Changing a nanobody against a high-potential iron-sulfur protein

The surface this nanobody covers is mostly loop, with some strand, and mixes nonpolar side chains with positively charged lysines. It belongs to a high-potential iron-sulfur protein from Bacteriovoracales. The structures and binding effects described here are all inferred by computation, not observed.

Target: MDRRKFFMSGALGLASLVGARSVLANECKVGAEPAGKKVAKNKERLDYVVNAADAKSHAKYKAGSTCANCKFYKKAKEEGGYAPCPMLANKYVSNCGWCKSYAAAK

Starting nanobody: QVKLEESGGGLVQAGGSLRLSCAASGRTDSLFFRGWFRQTPGKERELVAAIFIGIGDTHYADSVKGRFTISRDNAKSTVYLQMNSLKPEDTAVYYCAAYEDDVDDFYWGPGTQVTVSS

Structure prediction before any mutation:
Amino acid sequence: MDRRKFFMSGALGLASLVGARSVLANECKVGAEPAGKKVAKNKERLDYVVNAADAKSHAKYKAGSTCANCKFYKKAKEEGGYAPCPMLANKYVSNCGWCKSYAAAK
Amino acid sequence: QVKLEESGGGLVQAGGSLRLSCAASGRTDSLFFRGWFRQTPGKERELVAAIFIGIGDTHYADSVKGRFTISRDNAKSTVYLQMNSLKPEDTAVYYCAAYEDDVDDFYWGPGTQVTVSS
């Protein structure tokens, strides 16, 4: 796993074989929907997408924005990469997701 | 077990200002955020502004940034929305809201009408 401890783009020759696979895995991997929970669906409200990669062309999207780093994401209740979001009617949203009401957490 | 009541709405000319107040009664010690939403007929409620209780940060919809300011008084029982440079597009029913972390649910006020005439 590539950590911050290497700091830089070029460090990554040691991962070159794994890097081919890692390039394909740079996307956030959407987890399995939690059983027994109401889960927000693509474009249900607020232009929500289960994976922020699908929001890249959205006028309000900014790189790096996902539910995982959103102030509204209820991380303490996270299950399998999903947690409730007040903005999506308390439905569970993917931590890979995004919506147009995104608010960056500090 | 939290009750919210808005005040301060009304009719104002474009360019004017209004200050909305939201008094809370009941238990407010486990709130995740307090906020203001607005709604026009036929549309869903949209978030206008929020203040997050634990970290104290604020958030604003892009359409109101620089014009609206959310604040909370020292007693933590009342939040305000200062609305400056009002536009006809700001005409809506404004609802104050509180979201309680432990019950994962919203409390809503009954709403106050804000009408901005051109």

Residues are numbered sequentially along each chain, not by an antibody scheme. Every change is in the binder, and each mutant is compared with the parent, the best design so far.

In the binder's CDR3, Y99 lies against target K74, P86 and N90, hydrogen bonding to N90, while F106 rests on P86. If the parent acquires Y99D and F106M, which way does binding move? Upward, the prediction says, and both changes are kept. D99 retains the hydrogen bond and forms a salt bridge with K74, while M106 spreads across target P86, A89 and N90. Both look useful, but they arrive together and the pose shifts, so neither can take the credit.

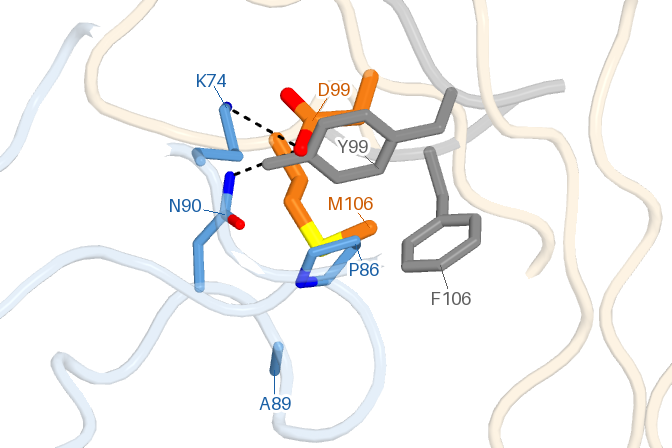
Y99D and F106M near target K74, P86, A89 and N90, with old side chains gray, new ones orange and target residues blue. The close-ups each come from a single predicted structure, whose polar contacts are dashed; the text follows the consensus of the predictions, so the two can differ.

Binder D57, in CDR2, forms a salt bridge with target K71. Does D57N weaken or strengthen the grip? Neither: predicted binding is essentially unchanged, and the parent stays. The neutral amide only grazes K71, suggesting that the charge pair contributes little.

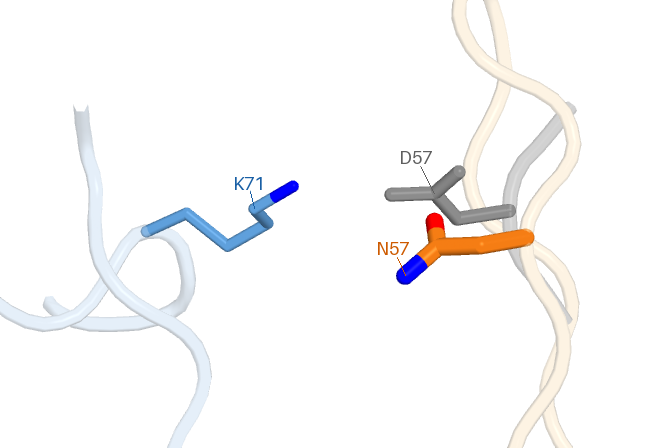
D57N beside target K71.

Binder D99 engages target K74 and N90, and D104, also in CDR3, pairs with target K77. Would D99F with D104N hurt binding? Yes, predicted binding suffers badly. The mutant cannot be placed reliably on the target. Removing two negative charges that face lysines is a plausible cause, though their effects cannot be separated.

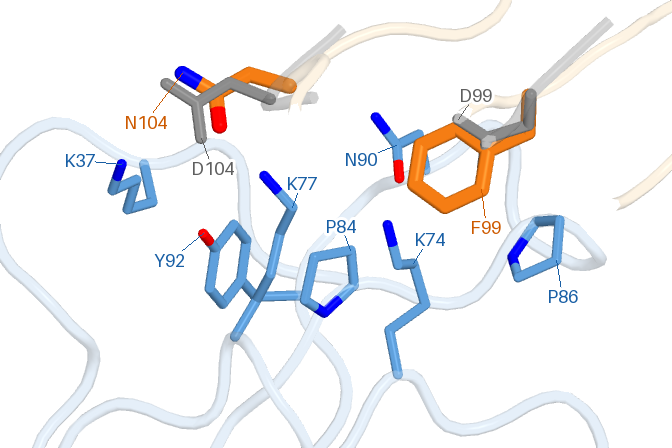
D99F and D104N with target residues including K37, K74, K77 and N90.

Binder F33, in CDR1, sits against target P86. Does F33L reduce binding? Yes, in the prediction it does. Leucine still reaches P86, but binder F32 loses that proline, and binder F52 and H59 lose target M87, although F52 gains K71. The ring may help position its neighbors.

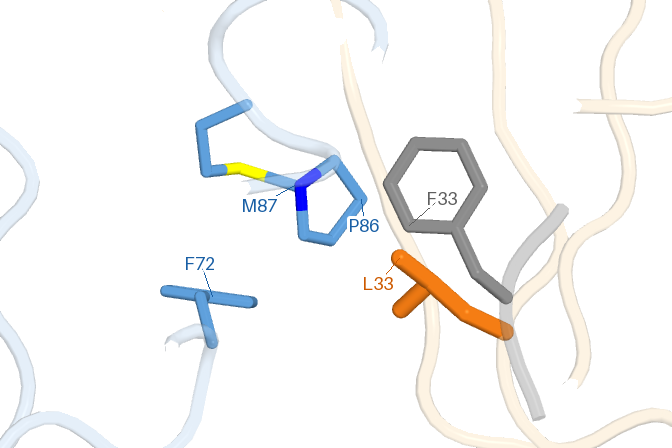
F33L near target F72, P86 and M87.

Is a D57Y mutant, which replaces the binder aspartate paired with target K71, worse than the parent? No, it is predicted to bind better and becomes the parent. Tyrosine rests against target F72, and contact between aromatic rings appears to be worth more here than the salt bridge.

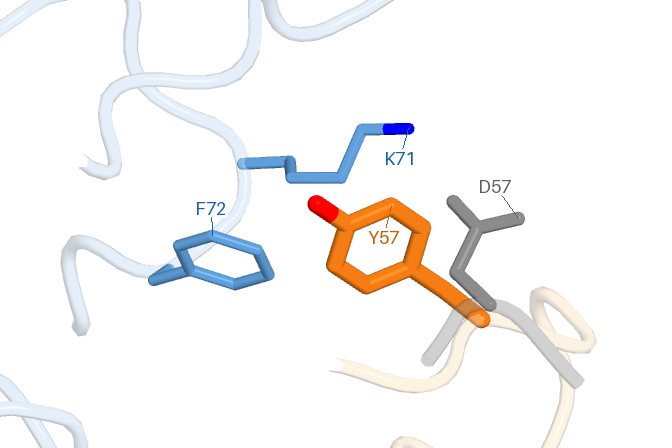
D57Y beside target K71 and F72.

Binder Y57 now contacts target F72, while D101 in CDR3 only brushes target K74 and K77. Does Y57W with D101S qualify as an improvement? It doesn't; computed binding is flat, and the parent stays. Tryptophan keeps F72 and serine remains peripheral, while binder F52 loses target P86. Unless the changes offset each other, the larger ring adds nothing and that charge is dispensable.

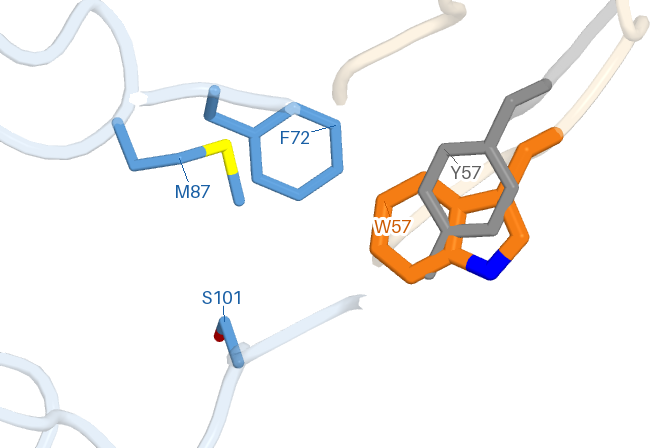
Y57W near target F72, M87 and S101.

Binder D99 still holds target K74 and N90, while D104 bridges to target K37 and K77 and makes a backbone hydrogen bond with N90. Where would D99I with D104E take binding? Sharply downward, most likely. No dependable pose emerges. Isoleucine cannot replace the polar bonds of D99, and the longer acid at 104 may also fit poorly.

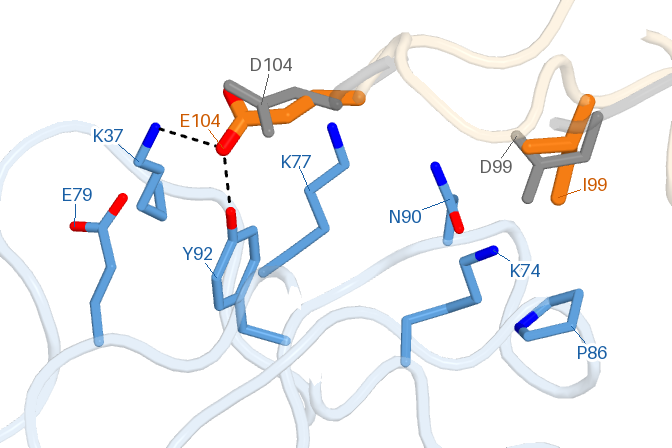
D99I and D104E with target residues including K37, K74, K77 and N90.

Does D99E alone, which lengthens the binder acid bonded to target K74 and N90, strengthen or weaken the grip? It is predicted to weaken it greatly. Again the binder finds no convincing placement. Since the charge is preserved, the likely problem is geometry: an extra methylene may keep the carboxylate from serving both partners.

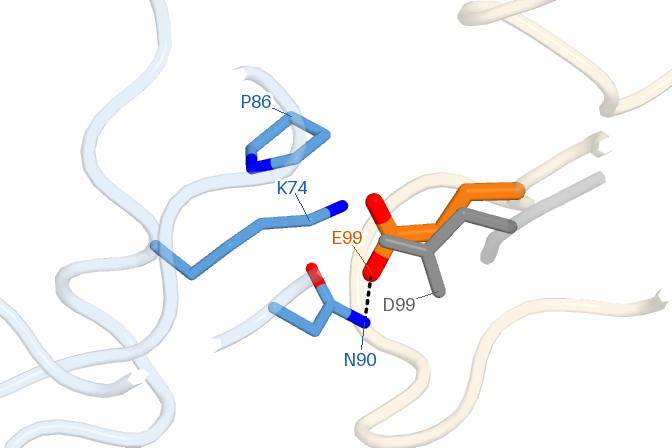
D99E near target K74, P86 and N90.

Binder H59, in CDR2, touches target M87 and hydrogen bonds to target S101. Would H59L hurt? Yes, modelled binding suffers. Leucine keeps M87 but has no polar group for S101, and losing that contact probably explains the decline.

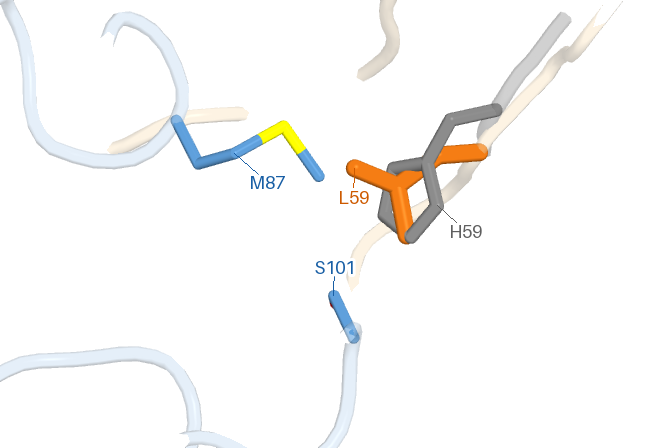
H59L beside target M87 and S101.

Binder F33 still rests on target P86 now that the parent carries Y57. Does F33L reduce binding in this setting? Yes, the prediction again falls. L33 keeps P86, but binder F32 loses it once more, and binder V103 loses a backbone hydrogen bond with target K74. This fits an indirect, supporting role for F33.

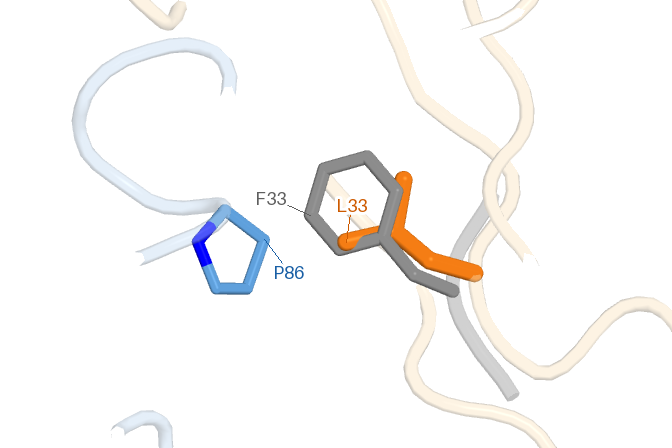
F33L beside target P86.

Binder H59 contacts target M87 and S101, and M106 covers target P86, A89 and N90. Is the mutant with H59Y and M106S worse than the parent? Yes, far worse by prediction. Y59 keeps only M87, and S106 trades its packing for a hydrogen bond to N90. Binder F32 also loses P86, and binder D104 loses target K77. Either change could be responsible.

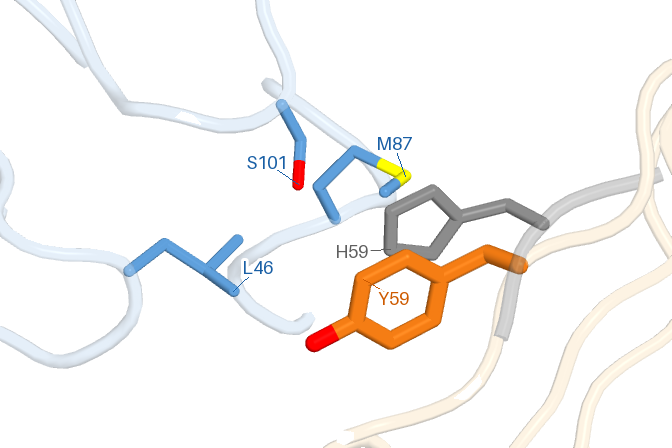
H59Y near target L46, M87 and S101.

Binder F33 lies on target P86, while D105 in CDR3 scarcely reaches target N90. Does F33W with D105S count as a gain? It doesn't; expected binding drops steeply. Tryptophan adds target M87 and serine stays marginal, but binder F32 and F52 both lose P86, and F52 loses M87. Crowding by the larger ring is plausible, though D105S cannot be excluded.

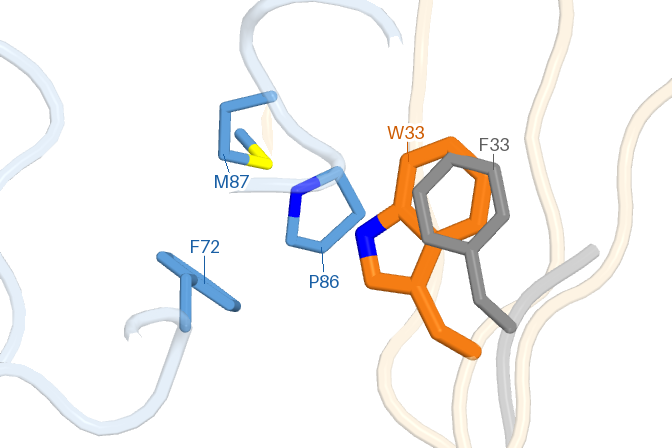
F33W near target F72, P86 and M87.

Binder E100, in CDR3, meets target K74 through a backbone hydrogen bond. If the parent acquires E100Y, which way does binding go? Upward, by computation, and the change is kept. Tyrosine makes the same backbone bond and nothing new, so the contacts do not explain the gain.

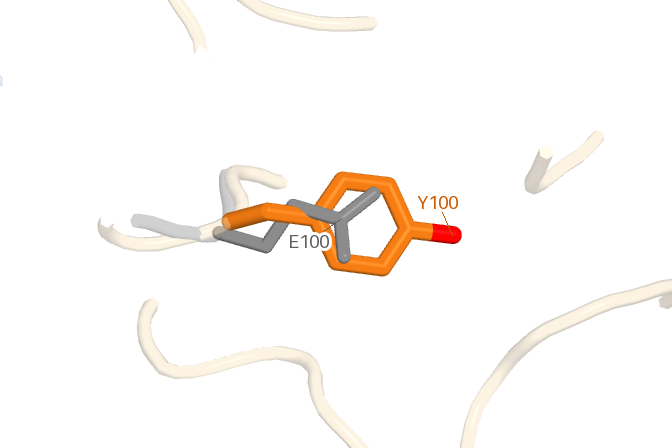
E100Y, with no target residue close enough to be drawn.

Binder F52, in CDR2, contacts target F72, P86 and M87. Does F52L loosen or tighten the grip? The prediction is that it tightens it, and this mutant becomes the parent. Leucine lies against target K71 and F72, while binder F33 gains F72 and binder F37 and A50 gain M87. The smaller side chain seems to let its neighbors settle closer.

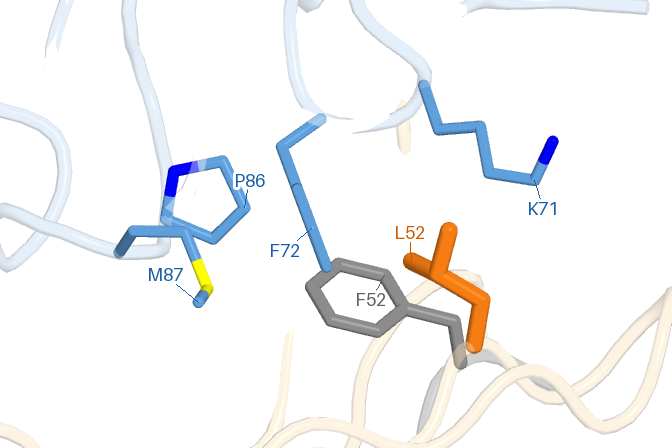
F52L near target K71, F72, P86 and M87.

Binder Y57 now spans target K71, F72 and A103. Would Y57E hurt binding? Yes, severely, according to the prediction. Glutamate forms a salt bridge with K71 but gives up F72 and A103. Binder F37 also loses target M87, and binder H59 loses its hydrogen bond to target S101. Charge pairing again seems a poor substitute for a ring here.

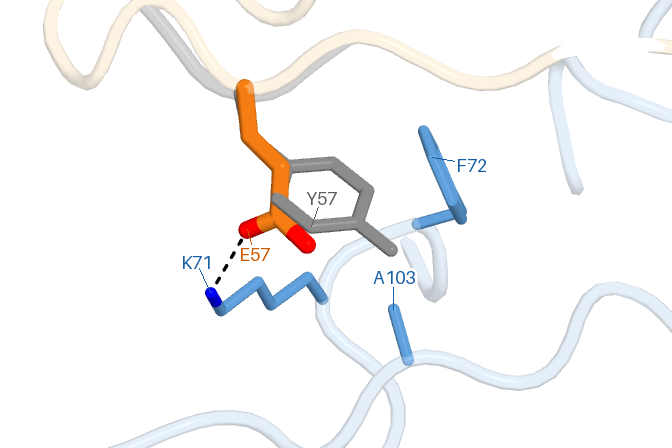
Y57E beside target K71, F72 and A103.

Binder F33 touches target F72 and P86, and V103 in CDR3 makes a backbone hydrogen bond with target K74. Does F33V with V103Q reduce binding? No, predicted binding holds, and the parent stays. V33 keeps P86, binder F32 picks up F72, and Q103 preserves the backbone bond, though binder H59 loses target M87. A ring at 33 is evidently not always needed, perhaps because L52 or Q103 alters its surroundings.

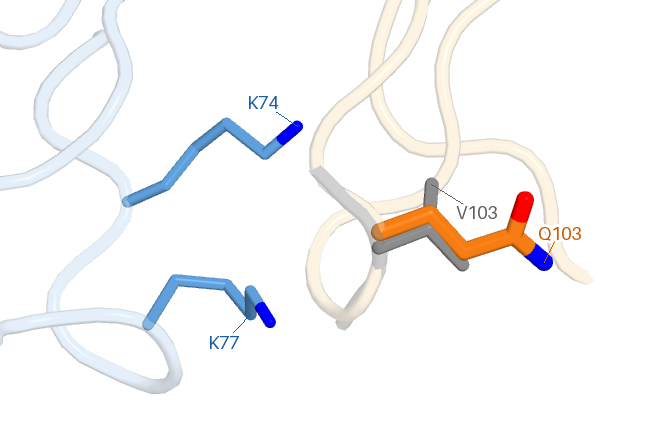
V103Q near target K74 and K77.

The best design overall carries F52L, D57Y, Y99D, E100Y and F106M. It is predicted to bind far better than the starting nanobody, with a confidently modelled interface.

Final nanobody: QVKLEESGGGLVQAGGSLRLSCAASGRTDSLFFRGWFRQTPGKERELVAAILIGIGYTHYADSVKGRFTISRDNAKSTVYLQMNSLKPEDTAVYYCAADYDDVDDMYWGPGTQVTVSS

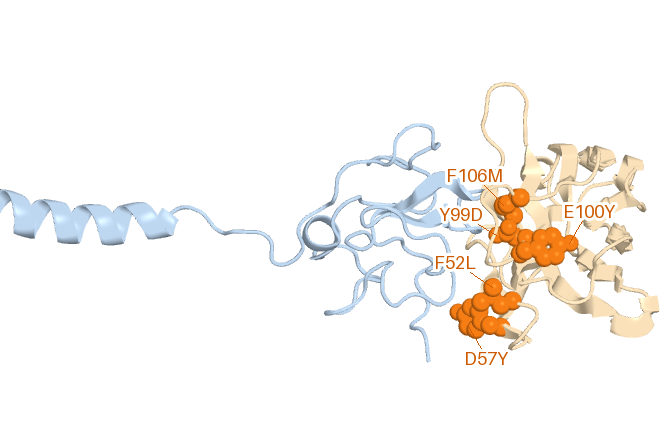
The final complex, with the target pale blue, the binder pale orange and side chains that differ from the start as orange spheres.

The predictions favor a binder that covers target F72, P86, M87 and A89 with well-fitted nonpolar groups. That means an aromatic ring at binder position 57, leucine over phenylalanine at 52, and histidine at 59, where it can also hydrogen bond to target S101. Phenylalanine at 33 and methionine at 106 serve well, although methionine is never tested alone and valine at 33 is tolerated alongside Q103.

On the polar side, the predictions favor aspartate at binder position 99 for target K74 and N90. Aspartate at 104, facing target K37 and K77, is worth keeping, though it is only ever changed together with 99. Tyrosine is preferred to glutamate at 100, for reasons that remain unclear.

The changes to avoid are glutamate at binder position 99, an acid in place of the ring at 57, and leucine at 33 or 59, along with the pairs that replace both CDR3 aspartates at 99 and 104, H59Y with M106S, and F33W with D105S. On this lysine-rich surface, an acid appears to help only where its length and position suit the site.